Scientist: How does a small helical protein grip a site that mixes exposed greasy side chains with polar loops and charges of both signs? The target is a Ribonuclease H protein of the At1g65750 family from Cajanus cajan, and the binder has 63 residues.

Target: MCNWNNAFAGEQVHSHEVQEVTWCKPTPPMVKVNVDGSYKSGDLCVGFGGVIRDHEGTWKTGFSGRHQTTSVLLAELLGLKHGLLLAWDAGFREVQCETDSLEAFRLVSMTHVPKFHNFGVVIQQIRELLRRDWRVALSHILRQGNACADILAKMGGSLDRPFVVFGSPPHSLCEALRDDARGRSFLRL

Starting binder: MTLAELVDDVEAAYILSFQDPEGRREARREMAELVRRDPELRPFLEAFDAGRFPEYLEAWRAQ

Predicted complex (target, then binder):
Amino acid sequence: MCNWNNAFAGEQVHSHEVQEVTWCKPTPPMVKVNVDGSYKSGDLCVGFGGVIRDHEGTWKTGFSGRHQTTSVLLAELLGLKHGLLLAWDAGFREVQCETDSLEAFRLVSMTHVPKFHNFGVVIQQIRELLRRDWRVALSHILRQGNACADILAKMGGSLDRPFVVFGSPPHSLCEALRDDARGRSFLRL
Amino acid sequence: MTLAELVDDVEAAYILSFQDPEGRREARREMAELVRRDPELRPFLEAFDAGRFPEYLEAWRAQ
């Protein structure tokens, strides 16, 4: 059974309890966009990435990218921006978008954009995407339910180009895609 | 701006502290500026300095 918070509710899981976490298929006719950011200590770049899947858990498209920063939060925000933009450009108009970054989720969900920081621009771009004429919801999920996006974000950090859109699933992603499609549970530690 | 919006700005400043050591100093500077403009926010800065910001914010929102 899939349990998750909607876009306006925070996550809640007690840290001492072992819980099963499952990636949940979206409700038809929605697609689900999962996004992530990744930073490897010592690198000059972060990776970001995401995947779009339909209500049967079937791959529709995905992306990976890199950006010259050491900010994991900016990587998470770039994942959100590019995930929403890819869904829009691919013609999807009923979308569930999920991030495992509570911080990115909070910054995007606030009543207004903080003006004092470089991230204000990317946050505003995400908010503008969310306000387009489509049915879109943003939610925070636990990282154990975000394995496919994590793989794509890590691939992004190793790309020989700044951004790629995948026409078919990369080979390294196939096992994680099958796990999610069949409802495999993971333990939150 | 409403008080809730001002508290969101303080939370946004707090979130910057997770970026890197320079991010923590920048977060404090922004939070201090917010407090200077709106002194009612000072307890948030005090909670930040004491390492209790998340607990204080949660309590503030529960009332």

Colleague: It has to cover the greasy patches while finding partners for the polar groups it buries. All structures and binding changes here come from computation, not measurement. A script picks the swaps, and each round builds on the parent, the best design so far.

Scientist: Take I15→E, in the binder's first helix. I15 rests against the target's E103 and L107.

Colleague: That is predicted to weaken binding, and the variant has no reliable placement. An acid probably suits neither the greasy L107 nor the negative E103.

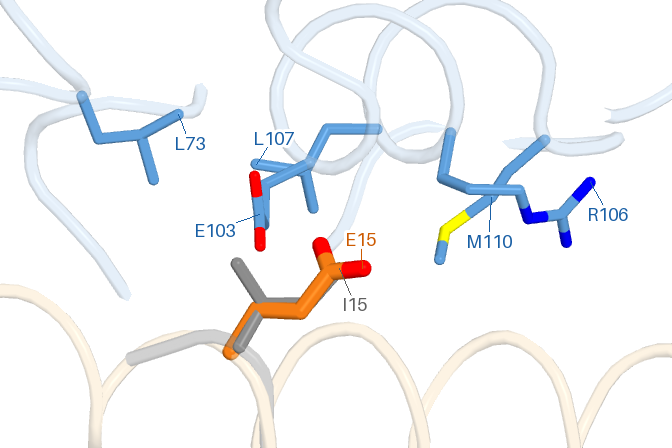
I15→E overlaid on the parent's pose near E103 and L107, with the old side chain gray, the new orange and target residues blue. Only one of the repeated predictions is pictured each time, with dashes for its possible hydrogen bonds; the text counts only contacts that most of the models share.

Scientist: What about D8→E, in the same helix? D8 forms a salt bridge with the target's R106 and touches M110.

Colleague: Computed binding goes up, so this becomes the parent. E8 gives up the bridge, keeps M110, and hydrogen bonds to both the side chain and backbone of T111. The extra methylene seems to bring that loop within reach.

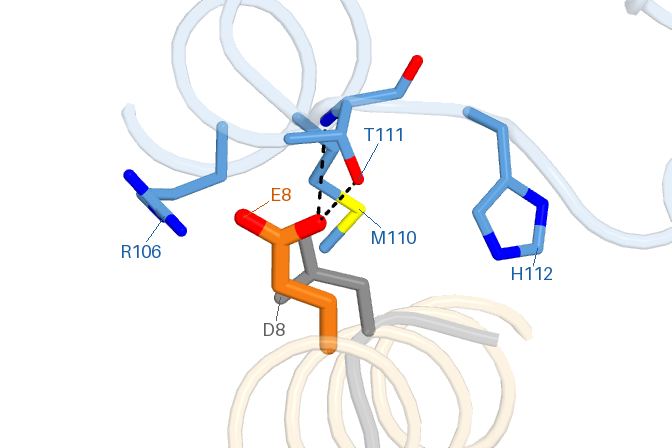
D8→E with target R106, M110, T111 and H112.

Scientist: And E11→R? The binder's E11 lies against R106 and M110 and pairs with R106's charge.

Colleague: It comes out far behind in the prediction, with the pose uncertain. Trading a salt bridge for two neighboring positive charges is the likely cost.

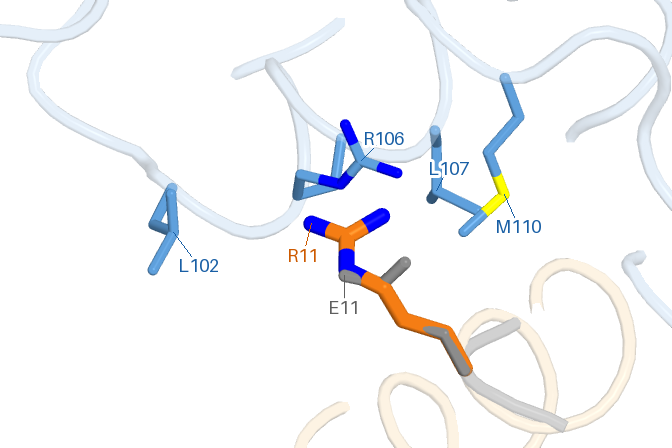
E11→R overlaid on the parent's pose near target R106 and M110.

Scientist: R61, in the binder's fourth helix, already sits near the like charge of R106. How does R61→D fare?

Colleague: It is computed to be unfavorable. The variant cannot be placed with confidence, and the contacts don't explain the loss.

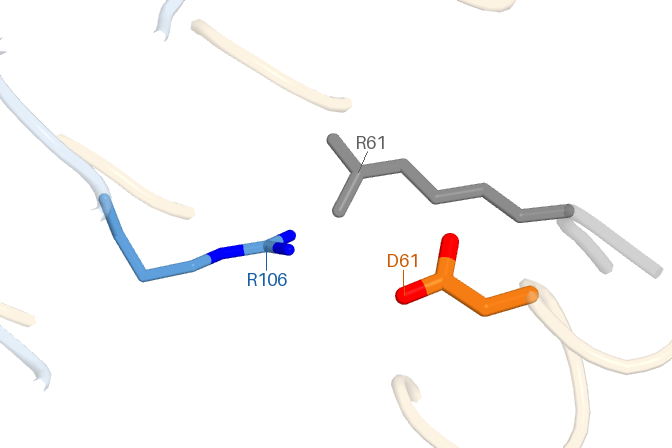
R61→D beside target R106.

Scientist: Consider I15→N, L16→G and L34→F together. I15 meets E103 and L107, L16 meets the target's F116 and H117, and L34, in the second helix, grazes F116.

Colleague: Computed binding drops sharply, and no dependable pose emerges. Stripping hydrophobic surface from the first helix could account for it, though no single swap can be blamed.

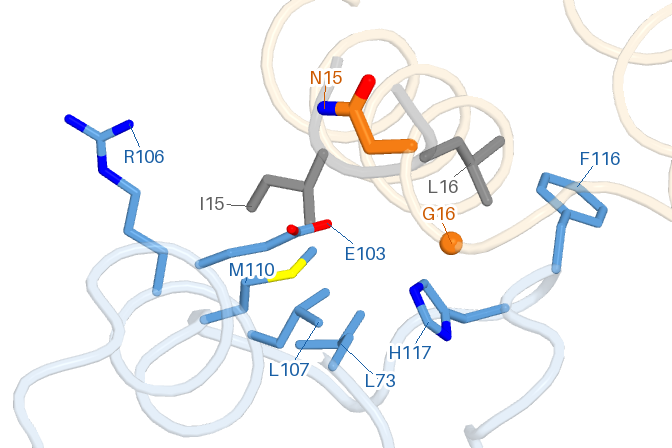
I15→N and L16→G near target E103, L107, F116 and H117.

Scientist: What does E5→G do? The binder's E5 only brushes T111 and H112.

Colleague: It is predicted to diminish binding greatly, leaving the placement in doubt. Such light contacts explain little. The lost charge may matter, and glycine could loosen the helix.

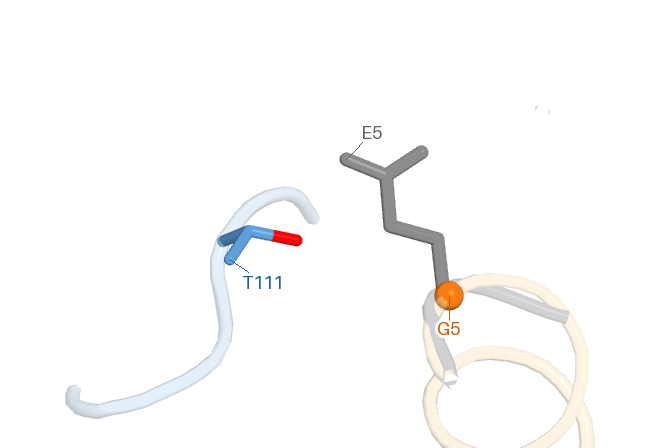
E5→G overlaid on the parent's pose beside target T111.

Scientist: Now A12→V, Q19→G and E30→L. A12 nestles against M110, P114 and F116, with a backbone hydrogen bond to H117. Q19 touches the target's F119, and E30 touches F116.

Colleague: The set falls far behind in the prediction, without a trustworthy pose. Valine may crowd alanine's snug spot, or glycine may destabilize the helix, but their effects aren't separated.

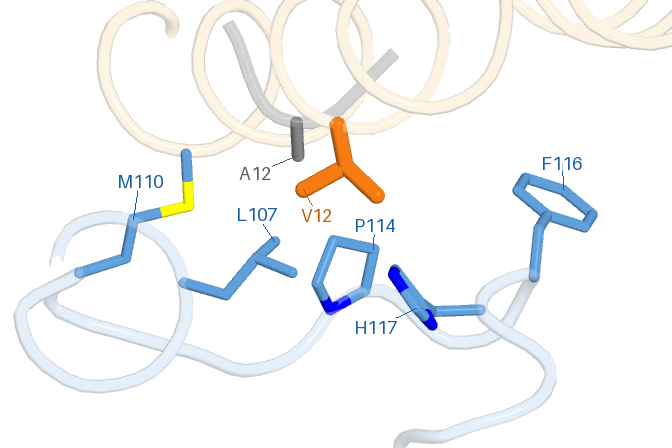
A12→V among target M110, P114, F116 and H117.

Scientist: How about E8→Q? E8 contacts M110 and hydrogen bonds to T111.

Colleague: That is computed to be strongly unfavorable, with no clear binding arrangement. Glutamine has about the same reach, so the charged carboxylate, a stronger hydrogen bond acceptor, seems to matter too.

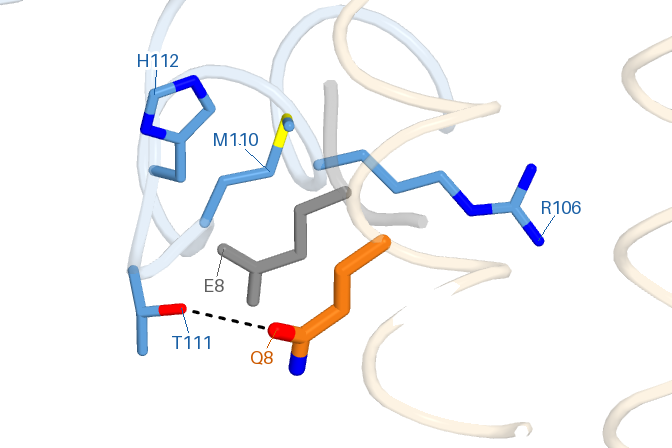
E8→Q near target M110 and T111.

Scientist: And I15→M, L16→I and F18→I? I15 covers E103 and L107, L16 covers F116 and H117, and the binder's F18 leans on E103.

Colleague: Computed binding goes down, and the pose is unreliable. All the replacements are hydrophobic, which suggests that shape counts somewhere in this group.

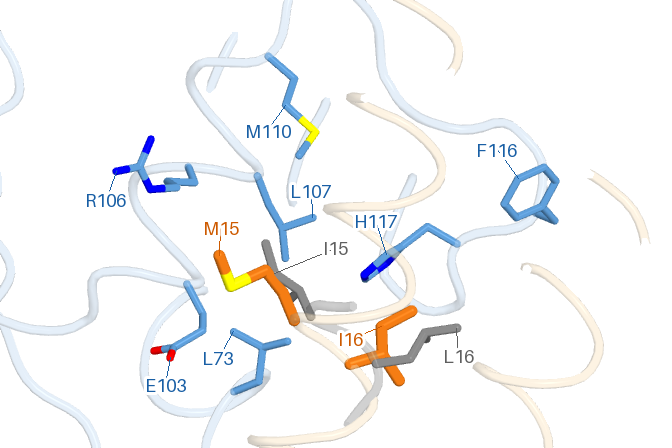
I15→M and L16→I near target E103, L107, F116 and H117.

Scientist: Take E8→D, V10→L and Q19→A. E8 holds M110 and T111, V10 has no lasting target contact, and Q19 touches F119.

Colleague: These are predicted to weaken binding. D8 returns to R106 and loses T111, L10 finds no steady partner, and A19 still meets F119. The binder's L16 gains L107 and F119, while A13 loses F116 and F18 loses E103. The shorter acid is a plausible cause, given the earlier comparison of D8 and E8.

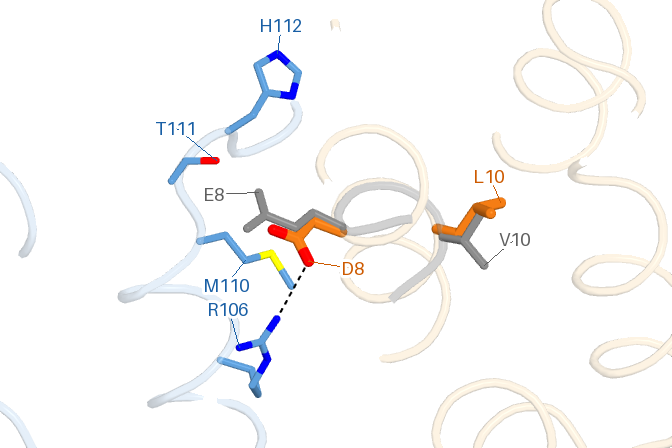
E8→D and V10→L with target R106, M110 and T111.

Scientist: What about E8→L alone, at that same contact with M110 and T111?

Colleague: It is predicted to diminish binding severely, and its placement is doubtful. Leucine might suit M110, but its side chain cannot hydrogen bond to T111.

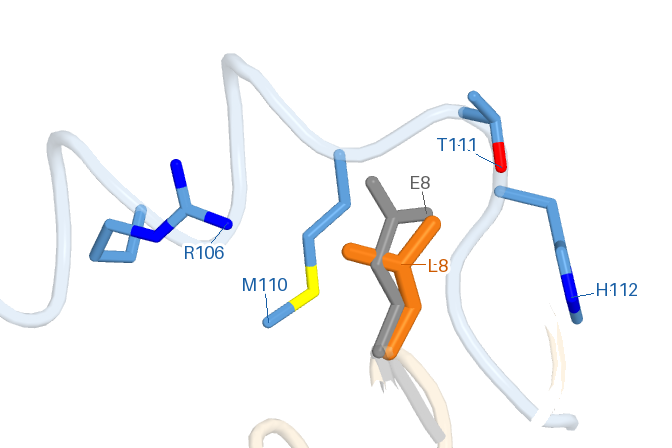
E8→L overlaid on the parent's pose near target M110 and T111.

Scientist: Then I15→A, L16→Q and L34→A? The old side chains meet E103 and L107, F116 and H117, and the edge of F116, respectively.

Colleague: They come out far behind in the prediction, with no settled pose. Smaller or more polar side chains presumably cover the greasy patch less well.

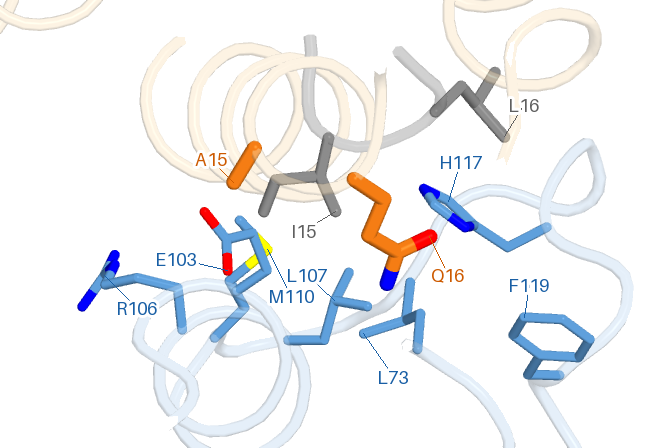
I15→A and L16→Q near target E103, L107 and H117.

Scientist: Consider Q19→E, E30→V and R37→E. Q19 touches F119. In the second helix, E30 touches F116 and R37 has no consistent partner.

Colleague: This is predicted to boost binding greatly and becomes the parent. E19 hydrogen bonds to the target's S71 and the backbone of V72 and L73. V30 lies against F116, as does E37, which also forms a salt bridge with the target's K115. Elsewhere, the binder's E5 and D9 gain contact with H112 and I15 with R106, while A13 and L16 lose F116. Each new side chain appears to suit its surroundings, so the credit stays with the set.

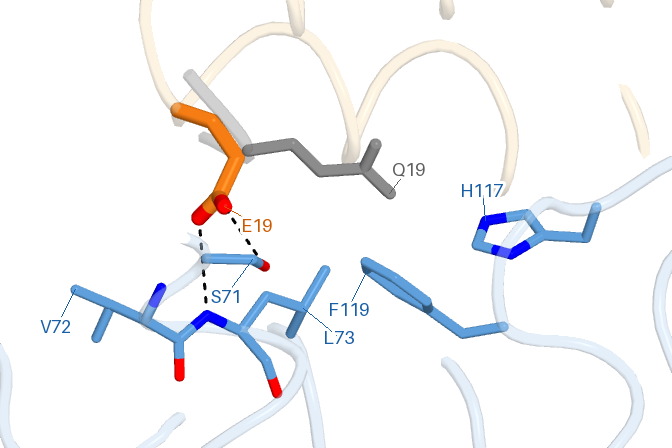
Q19→E beside target S71, V72, L73 and F119.

Scientist: What of M1→V, E5→L and E26→R? The binder's M1 and E5 both touch H112, and its E26 hydrogen bonds to the target's N118.

Colleague: Computed binding falls steeply. V1 has no steady contact, L5 shifts to T111, and R26 keeps the bond to N118. A12, A13 and L16 gain F116, but D9 loses H112, I15 loses R106 and L16 loses N118. Loosening the hold on H112, or removing acids, may be responsible.

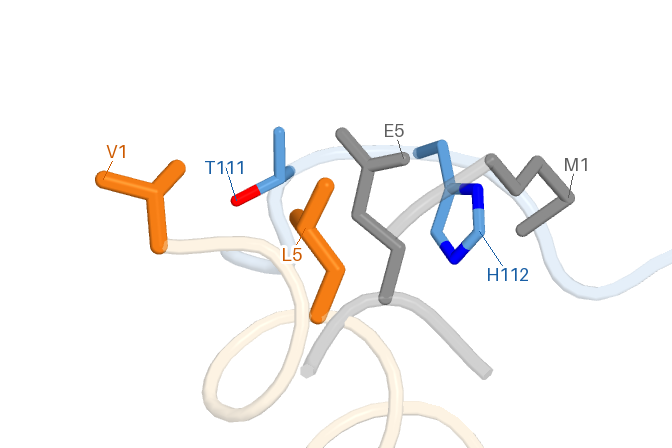
E5→L and M1→V near target T111 and H112.

Scientist: And E8→L, E11→D and E37→I? E8 holds M110 and T111, E11 meets M110 and pairs with R106, and E37 meets F116 and pairs with K115.

Colleague: The combination is computed to be highly unfavorable, and its pose is uncertain. E8→L alone already carries a large predicted loss, so this says little about the others.

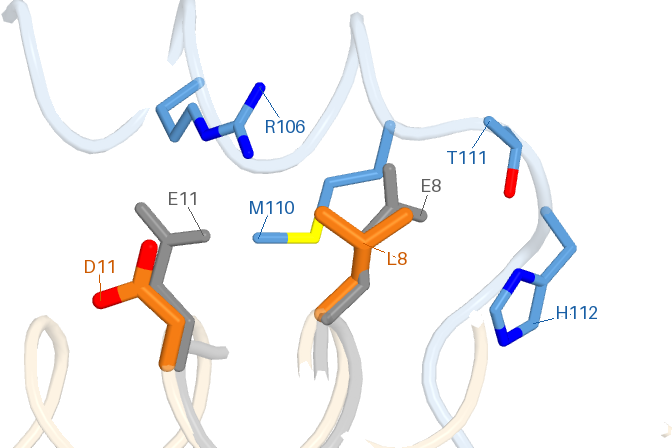
E8→L and E11→D overlaid on the parent's pose near target R106, M110 and T111.

Scientist: How do V10→A, F18→R and D20→G fare? V10 has no stable contact, F18 leans on E103, and D20, in a binder loop, skims the target's T70.

Colleague: They are predicted to strengthen binding and are kept. R18 stays against E103 and adds a salt bridge, while A10 and G20 make no steady contact. D9, A12 and A13 gain F116, M1 and D9 stop resting on H112, and A12 loses its backbone bond to H117. The new charge pair is the likeliest contributor, though it isn't tested alone.

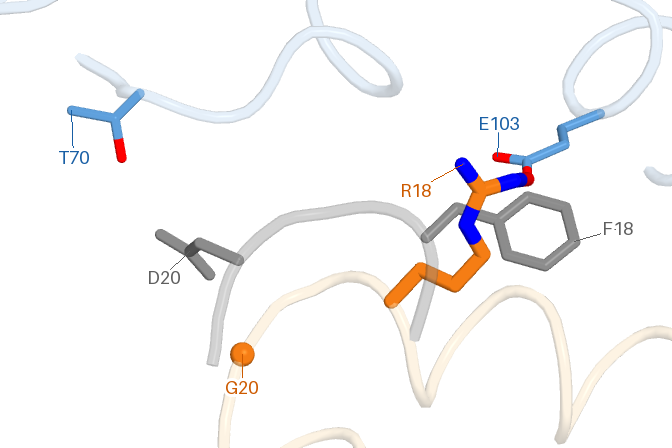
F18→R and D20→G with target T70 and E103.

Scientist: Which design is best overall?

Colleague: That one, carrying D8→E, V10→A, F18→R, Q19→E, D20→G, E30→V and R37→E. It comes out far ahead of the start in the prediction, with a confidently modelled interface.

Final binder: MTLAELVEDAEAAYILSREGPEGRREARRVMAELVREDPELRPFLEAFDAGRFPEYLEAWRAQ

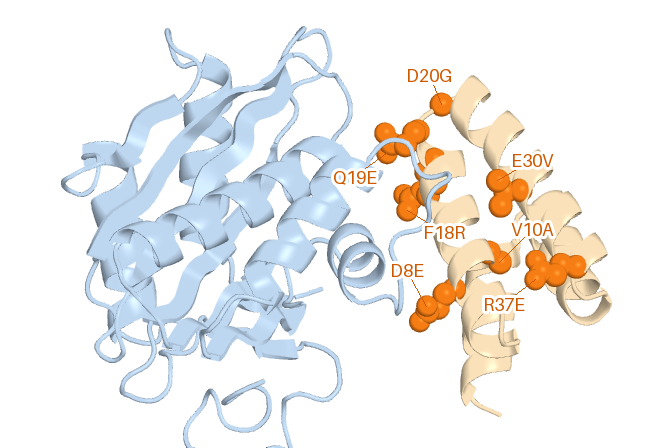
The final complex, target pale blue and binder pale orange, with side chains that differ from the start as orange spheres.

Scientist: So what does this target want from a binder?

Colleague: The predictions favor a first helix with a hydrophobic center and well-placed charges around it. In the center, small A12 and A13 sit against the target's F116, with A12 also meeting M110 and P114, and I15 covers L107. L16 reaches N118, and V30 adds cover on F116 from the second helix.

Around that, they favor the binder's E8 for T111 and E11 for R106, both backed by single swaps, while D9 hydrogen bonds to H112. R18 for E103 and E19 for S71 have support only within combined swaps. So does E37, whose bridge to K115 is not among the final model's main contacts.

They disfavor a shorter or neutral side chain at binder position 8, a positive charge at 11, an acid at 15 or 61, and glycine at 5. Sets that replace I15 and L16 together also lose predicted binding, even when the replacements stay hydrophobic.